A minibinder against an alphaproteobacterial SCP2 domain-containing protein

The target, an SCP2 domain-containing protein from Alphaproteobacteria: MKFIKNIKKSVNSKTELVNKGKWVTLKFVLGVNEKDFIFTINSGKIVSIEKRKVDTDTGLFKISASLNSWQKHWLHMPPRDFHDLFAMLSKKIVKIEGNILPLMQNLQYFKDIIASIRNDKVND

The starting design, a minibinder of 91 residues: DSEYYRDAAKFLFAVIKSSNKKSLEKVVKILEGGDEVSDEEFSILKKLFSKNGVTFESEEDFKKFFRSLFASREFRRILLEKARKILKENQ

Co-folded model of the target and the binder:
């Protein structure tokens, strides 16, 4: 849970990453087990990350996986099939649903913000 | 642009592969049919994506985007290579 909130700090501190998403203004959902986290993005900057409280509070698309799978993705050296978001999708480790057009238009940005907390040294 | 087309091809392939072999064969036939996607071909793609939970907020914007993407010879070559390789690996 706390590591999900760390994505906001990691992304917003990286000027090049924020600039990569400068035309991205939307909400999307990151699913972690049965919990949904709504990301609000304004011009590439993450404004907020909030746990979904009501079913009508949503985003354009949802990217979801188990907590264990996300933890593997964020390791410094992820196991085979866990390094690349789309490899995870191909193996059905990750599910992507909803309006995928803005995701497809900004693939590199979304891959980078989700992977942003991957570093040389990660202890929770 | 080349990195983007590689990622876009990976994404589309992953979405379509996860449905079934018949879906992949339909995509291959569309890609082999030329550099333009007809309205009938787009309808086939739309149905394939819908079966995988993909929704379209604006059909016109989505159609325009896909026609632009499929018009790229580089994108079609990359996606065809991936699709044909998997089809051959499945005896």
């Amino acid at each position: 849970m706390k590591f999900i909130k760390n994505i906001k700090k990691s992304v917003n501190s990286k000027t090049e990453l924020v600039n990569k998403g400068k035309w991205v203004t939307l909400k999307f959902v990151l699913g972690v087990n049965e919990k949904d986290f709504i990301f609000t993005i304004n011009s590439g900057k993450i404004v907020s990350i909030e746990k979904r409280k009501v079913d009508t509070d949503t985003g354009l698309f949802k990217i979801s996986a188990s907590l264990n799978s996300w933890q593997k993705h964020w390791l410094h050296m992820p196991p085979r099939d866990f390094h690349d978001l789309f490899a995870m999708l191909s193996k059905k480790i990750v599910k992507i649903e909803g309006n995928i057009l803005p995701l497809m238009q900004n693939l590199q940005y979304f891959k980078d913000i989700i992977a942003s907390i991957r570093n040389d040294k990660v202890n929770d | 642009d080349s990195e983007y087309y590689r990622d876009a091809a990976k994404f589309l392939f992953a979405v379509i592969k996860s449905s079934n072999k018949k879906s992949l064969e339909k995509v291959v036939k569309i890609l082999e049919g030329g550099d333009e996607v007809s309205d009938e071909e787009f309808s086939i793609l739309k149905k394939l994506f819908s079966k995988n939970g993909v929704t379209f907020e604006s059909e016109e914007d989505f159609k325009k985007f896909f026609r632009s993407l499929f018009a790229s010879r580089e994108f079609r070559r990359i996606l065809l290579e991936k699709a044909r390789k998997i089809l051959k690996e499945n005896q």

The site on the target combines helical residues, among them F86, L89, S90, L101, M104, L107 and K111, with a strand and loop running from I96 to I100. The starting binder lays its first helix across the largely nonpolar helical surface, hydrogen-bonds to target G98 and N99 through the loop after its third helix, and rests its fourth helix near target L101. All structures and outcomes here come from computational prediction and assessment of the interface, not from measurement.

Trial 1. The thing to know about D61N is that it is predicted to strengthen the interaction with the target. In the binder's fourth helix, D61 only grazes target L101, whereas N61 packs against target N99 and hydrogen-bonds to it. An amide can donate as well as accept hydrogen bonds, which may suit this neutral partner. The pose also shifts: binder G53 gains a backbone bond to target I96, and binder Y4 trades its hydrogen bond to target M104 for packing. The gain may therefore not be purely local. This variant becomes the current lead.

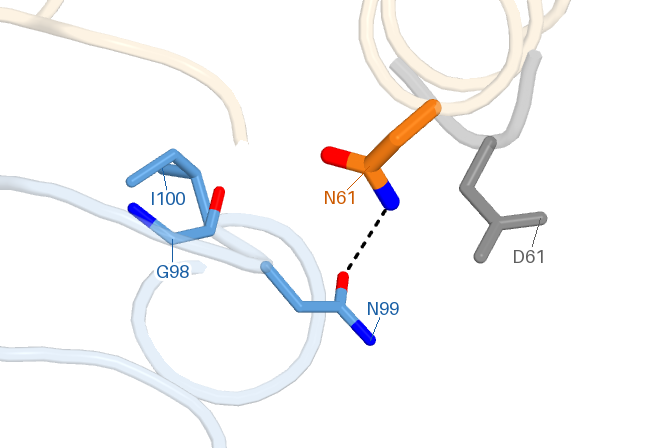
D61N near target G98, N99 and I100, with the earlier binder laid onto the new pose, the old side chain gray, the new one orange and target residues blue. In every panel, a dashed line is a polar contact in that particular model; the discussion ignores those that don't recur across predictions.

Trial 2. The F11Y+K51G variant is predicted to lose much of its affinity for the target. Binder F11, in the first helix, sits among target F86, L89, I100 and M104, while K51, in the third, hardly reaches target K92. The variant cannot be placed reliably on the target. Burying a hydroxyl among nonpolar groups could be costly, but glycine could also loosen the third helix, and the two effects are not separated. Neither substitution is kept.

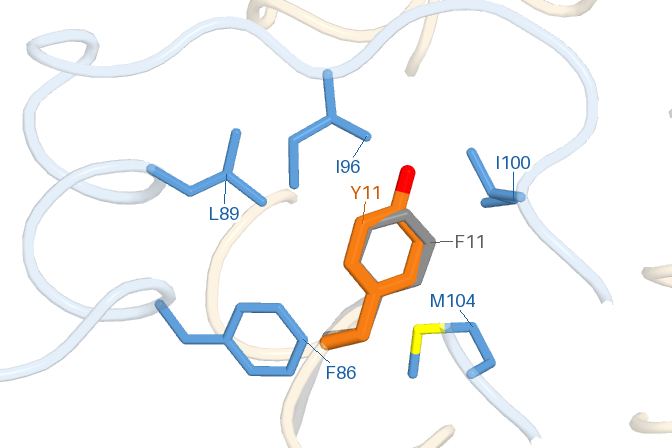
F11Y among target F86, L89, I96, I100 and M104.

Trial 3. For the F11H variant, we'd expect binding to be far weaker than the current lead's. Again no dependable pose emerges, this time from a single substitution. Histidine keeps a flat ring but brings polar nitrogens to the patch formed by target F86, L89, I100 and M104, which suggests that nonpolar character matters more here than ring shape. F11 stays.

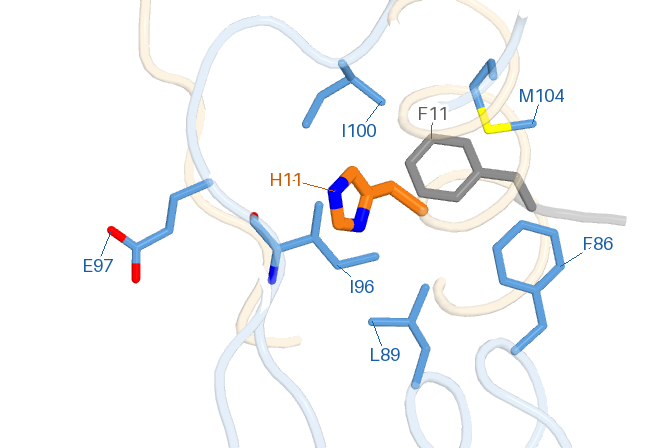
F11H, laid onto the earlier design's pose, with target F86, L89, I96, I100 and M104.

Trial 4. On this prediction, E57M would make binding essentially no different. Both residues at this binder loop position form a backbone hydrogen bond with target G98 and pack against G98 and N99. The bond uses only main-chain atoms, and the glutamate's charge seems to add little. The current lead stands.

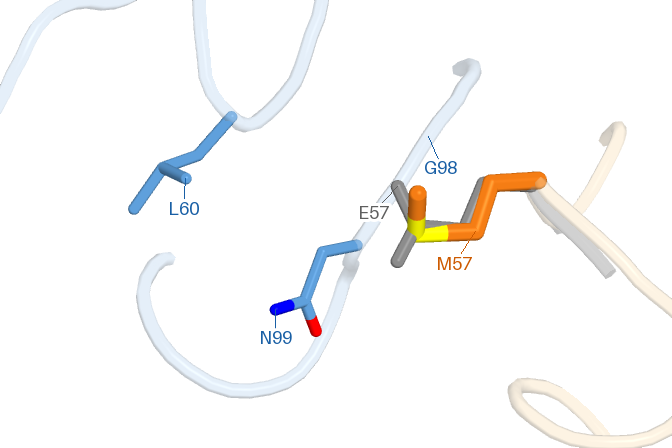
E57M near target L60, G98 and N99.

Trial 5. D7E+T55I weakens predicted binding to the target. In the binder's first helix, E7 packs on target L107 as D7 does. In the loop, I55 retains the backbone bonds to target I96 and G98 and adds contact with target E97. These contacts do not explain the loss, and the pair is dropped.

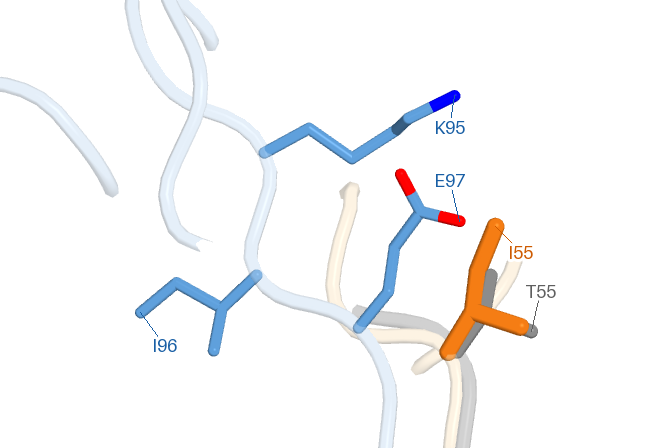
T55I beside target K95, I96 and E97.

Trial 6. The thing to know about K10D+K63R is that the pair strengthens the modelled interaction. Binder position 10, in the first helix, packs on target F86 with either charge, and position 63, in the fourth, makes no lasting target contact. The target is rich in lysine, so a less positive binder might be favored, but the contacts show no cause and neither substitution can take the credit alone. Both enter the current lead.

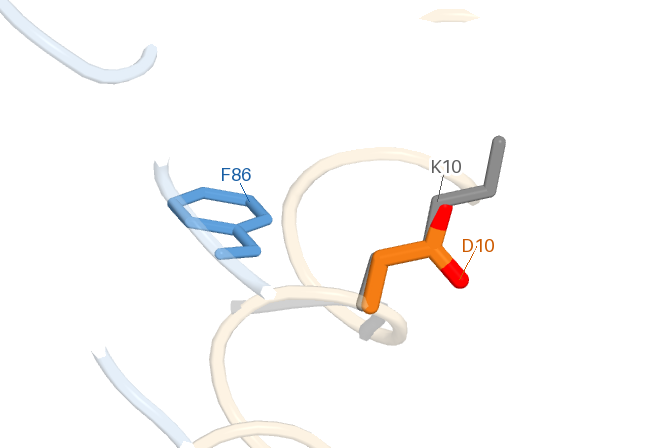
K10D next to target F86.

Trial 7. The T55W variant is expected to lose a great deal of affinity. Binder T55 pairs its backbone with target I96 and G98. W55 pairs with G98 and I100 instead, and packs on target G98 and N99. The pose shifts, and binder A14 loses contact with target F86. The large indole may fit against this loop only by displacing the rest of the binder. T55 is retained.

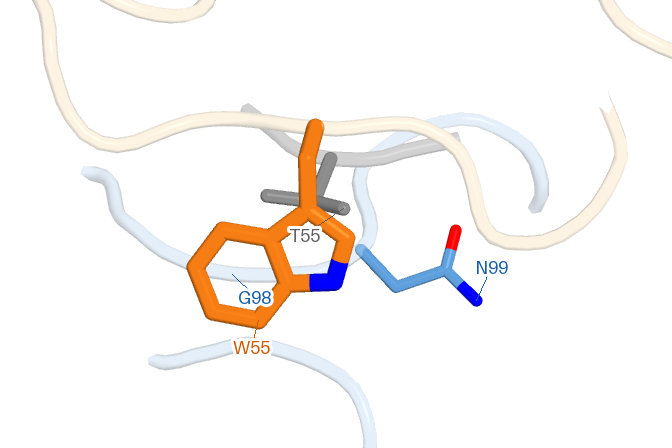
T55W near target G98 and N99, with the earlier binder laid onto the new pose.

Trial 8. For the K17E variant, we'd expect binding to be on par with the current lead's. Either side chain, late in the binder's first helix, only brushes target S90, so in this pose the charge reversal probably has little to act on. Binder Y4 picks up contact with target L101 to no evident benefit, and the substitution is not adopted.

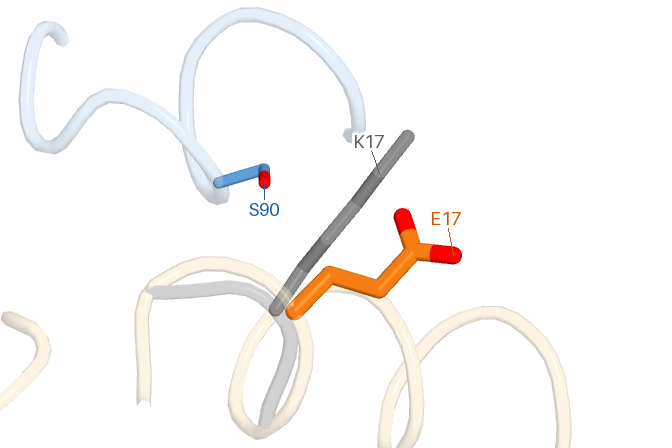
K17E beside target S90.

Trial 9. On this prediction, K47S+E81R would leave binding about where it is. The positions lie in the binder's third and fifth helices and have no consistent contact with the target before or after, which fits a neutral result. The current lead is unchanged.

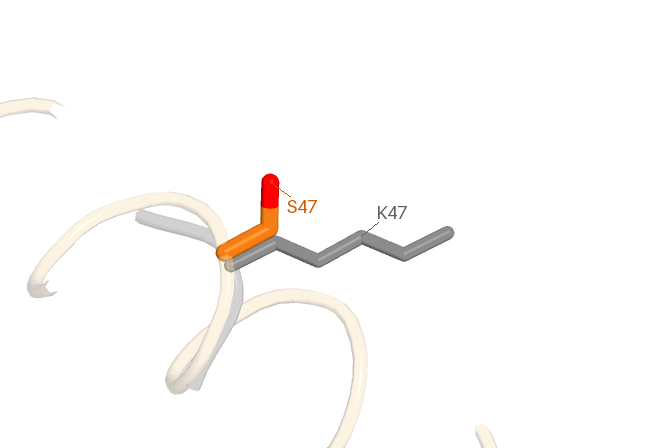
K47S, with no target residue near enough to draw.

Trial 10. Y4Q+F56Y greatly weakens predicted binding. Binder Y4, early in the first helix, packs on target M104 and Q105, and F56, in the loop, packs on target I100. The variant has no reliable pose. One substitution removes an aromatic ring and the other adds a hydroxyl near a nonpolar partner, so either could be responsible. Both are discarded.

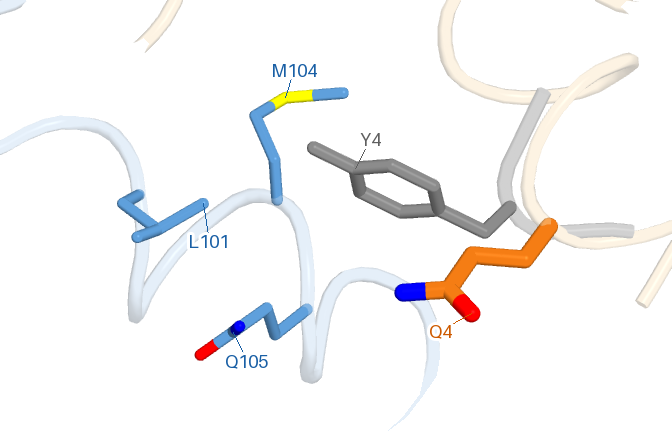
Y4Q, laid onto the earlier design's pose, with target L101, M104 and Q105.

Trial 11. The thing to know about F11L+F65L is that the pair is predicted to strengthen the interaction. Binder L11 keeps target F86 and M104, gives up L89 and I100, and reaches L103. In the fourth helix, L65 keeps target M104 but leaves L101. The pose shifts: binder D7 moves off target L107 and forms a salt bridge with target K111, while binder Y4 packs on L107 and hydrogen-bonds to the M104 backbone. Smaller side chains that remain nonpolar may let the first helix settle more favorably, though their separate contributions are unknown. This variant becomes the current lead.

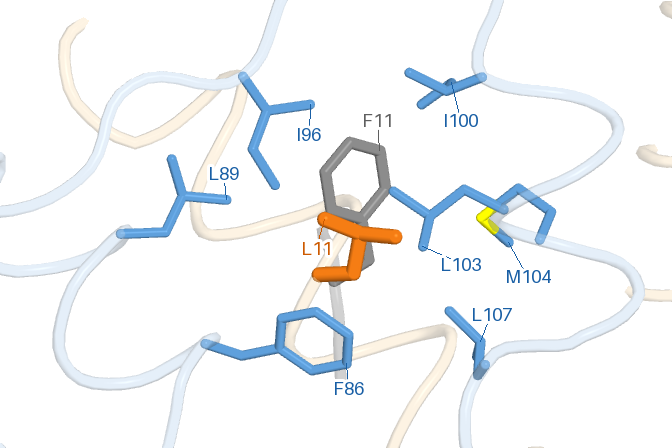
F11L among target F86, L89, I96, I100, L103, M104 and L107.

Trial 12. The Y4V variant is predicted to lose much of the current lead's affinity. Binder Y4 now supplies both the hydrogen bond to the target M104 backbone and packing on target L107. With valine, no convincing pose is found. Its short side chain, lacking a hydroxyl, probably cannot do either job. Y4 stays.

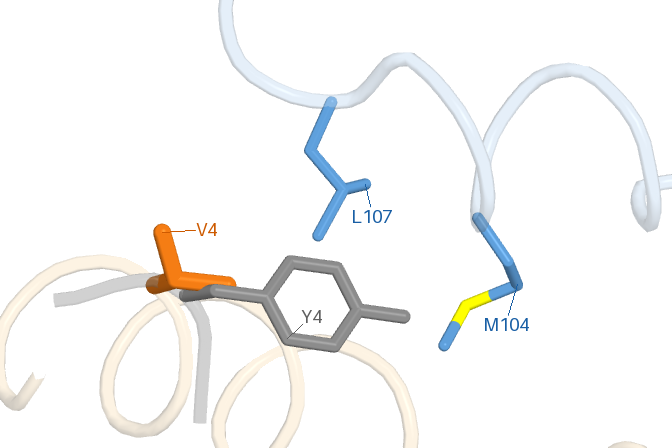
Y4V, laid onto the earlier design's pose, with target M104 and L107.

Trial 13. For the S18A+S23D variant, we'd expect binding to be weaker than the current lead's. Binder S18, just past the first helix, hydrogen-bonds to target K92, which A18 scarcely touches. Position 23, in the second helix, has no stable target contact with either residue. The lost hydroxyl is the likelier cause, although it is not tested alone. The pair is set aside.

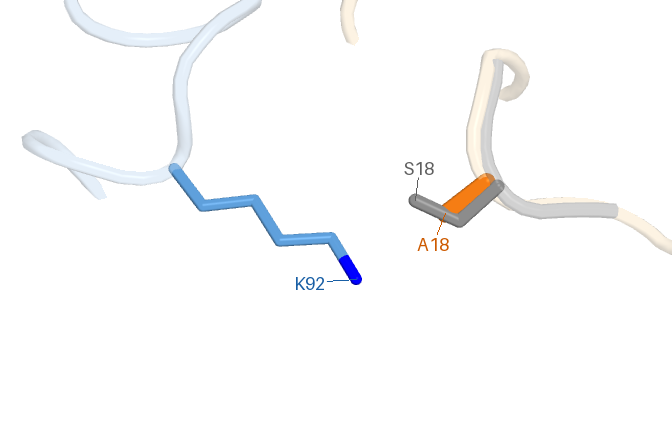
S18A beside target K92.

Trial 14. On this prediction, E57G would make binding stronger. Binder G57 keeps the backbone hydrogen bond that E57 now makes to target N99, but loses the packing on target L101. Meanwhile binder L65 regains L101 and binder F56 reaches target M104. Methionine, long like glutamate, brought no change in the earlier pose, so the benefit may come from the room or backbone freedom that glycine offers. E57G joins the current lead.

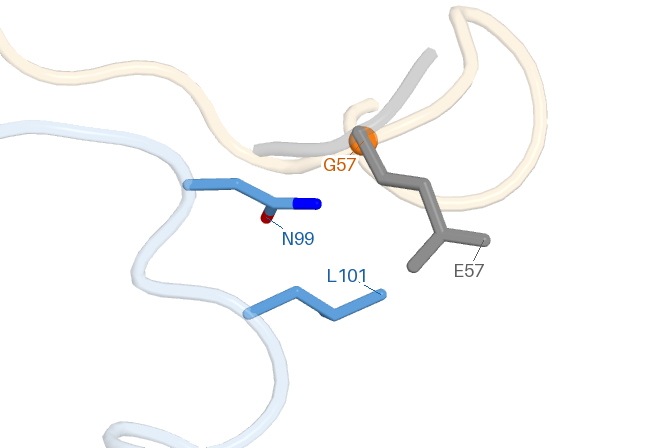
E57G near target N99 and L101.

Trial 15. K51D+N52A weakens computed binding to the target. Neither original residue, at the end of the binder's third helix, holds a target contact, and the only new one is a faint touch of A52 on target I96. Elsewhere, binder K17 loses its hydrogen bond to the target S90 backbone, binder S18 loses its bond to target K92, and binder L65 leaves target L101. The cost appears to be indirect, and the pair is not kept.

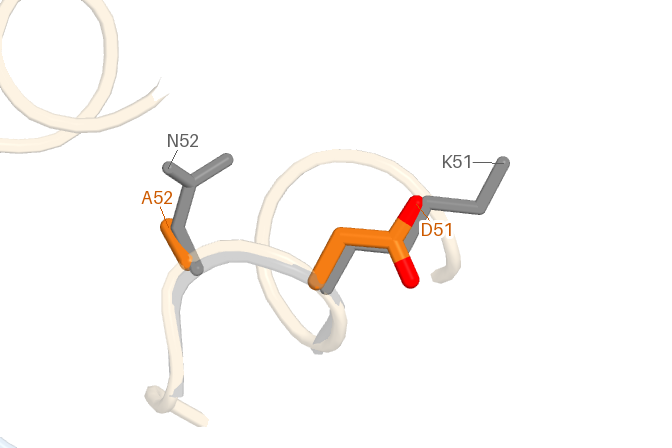
K51D+N52A, with no target residue close enough to appear.

Trial 16. The thing to know about D7N+K17E is that the pair sharply weakens the predicted interaction. Binder D7 packs on target F86 and forms the salt bridge with target K111. N7 instead packs on target M104 and L107 and hydrogen-bonds to the M104 backbone, taking over Y4's partners as the pose shifts. Binder K17 hydrogen-bonds to target S90 in the current lead, whereas E17 barely reaches it. Polar contacts are thus lost at both ends of the first helix, and neither substitution is carried forward.

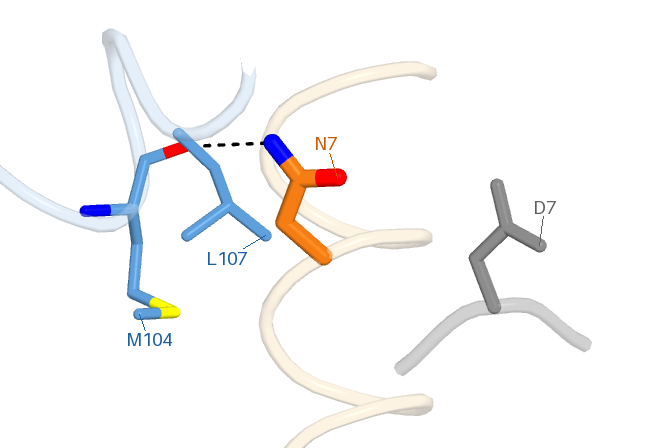
D7N near target M104 and L107, with the earlier binder laid onto the new pose.

Trial 17. The D7N variant is expected to lose a large part of its affinity. N7 again turns to target M104 and L107, binder Y4 loses its backbone partner, and binder L11 loses target L103. D7N alone is therefore enough for a large loss. A neutral amide cannot form the salt bridge to target K111, which probably helps hold the helix in position. D7 stays.

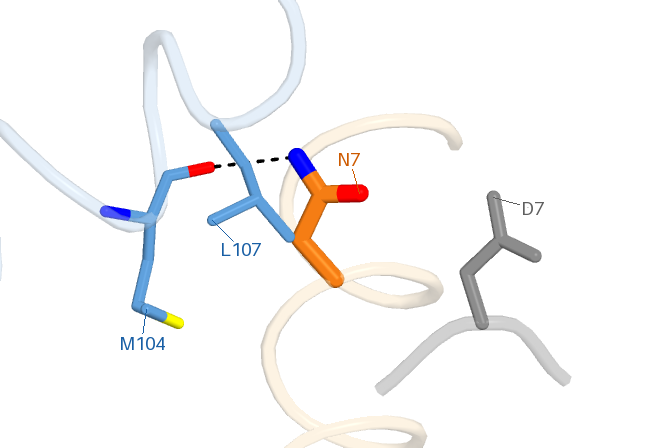
D7N as a single substitution near target M104 and L107, with the earlier binder laid onto the new pose.

Trial 18. For the Y4V+D7N variant, we'd expect binding to be weaker than the current lead's. Binder N7 takes up the M104 backbone bond and L107 packing on the target, while V4 rests on target Q105. The salt bridge is gone, and in the shifted pose binder L12 and A14 lose target M104 and L89, respectively. The loss is smaller than with either substitution alone, perhaps because N7 fills the role that Y4 vacates. The current lead stands.

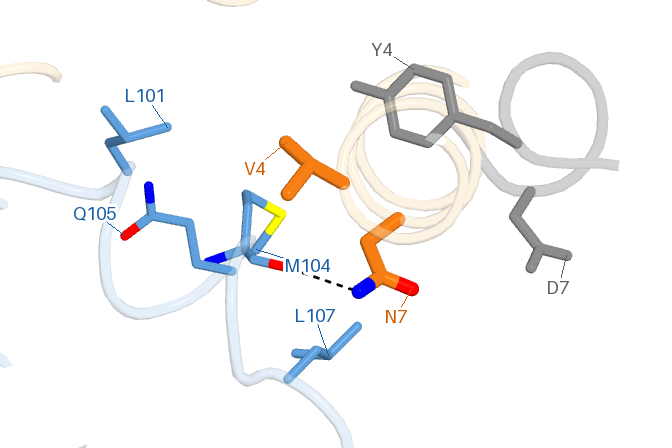
Y4V+D7N with target L101, M104, Q105 and L107, the earlier binder laid onto the new pose.

Trial 19. On this prediction, Y5L+D7N would make binding weaker. Binder position 5, in the first helix, makes no regular target contact as tyrosine or leucine. N7 once more exchanges target F86 and K111 for M104 and L107, and binder Y4 moves toward target L101 and Q105. The contacts do not show why the loss is milder than with D7N alone. The pair is dropped.

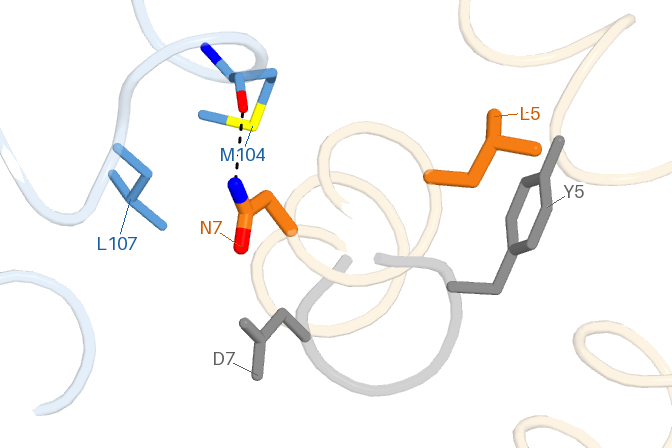
Y5L+D7N with target M104 and L107, the earlier binder laid onto the new pose.

The best design overall is the one from trial 14, carrying K10D+F11L+E57G+D61N+K63R+F65L. Its modelled interface is confident, and it is predicted to bind far better than the starting design.

Its sequence: DSEYYRDAADLLFAVIKSSNKKSLEKVVKILEGGDEVSDEEFSILKKLFSKNGVTFGSEENFRKLFRSLFASREFRRILLEKARKILKENQ

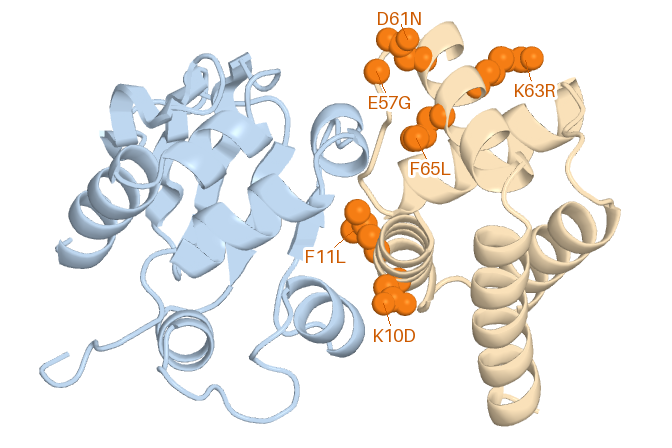
The final complex, with the target pale blue, the binder pale orange and the side chains that differ from the start as orange spheres.

Against this target, the predictions favor a nonpolar center with polar anchors around it. Binder L11, L12, A14, V54, F56 and L65 cover target F86, L89, I100, L101, L103 and M104. Position 11 does best with a nonpolar side chain, and leucine at both 11 and 65 is preferred to phenylalanine at both. At one end of the first helix, the favored residues are tyrosine at 4, for the target M104 backbone and L107, and aspartate at 7, for target K111. At the other end, K17 and S18 supply hydrogen bonds to target S90 and K92.

The binder loop from 53 to 57 holds target G98 to I100 largely through its backbone, and the predictions favor threonine at 55 and glycine at 57, with asparagine over aspartate nearby at 61. They argue against a polar ring at 11, a bulky indole at 55, valine in place of Y4 and removal of the charge at 7.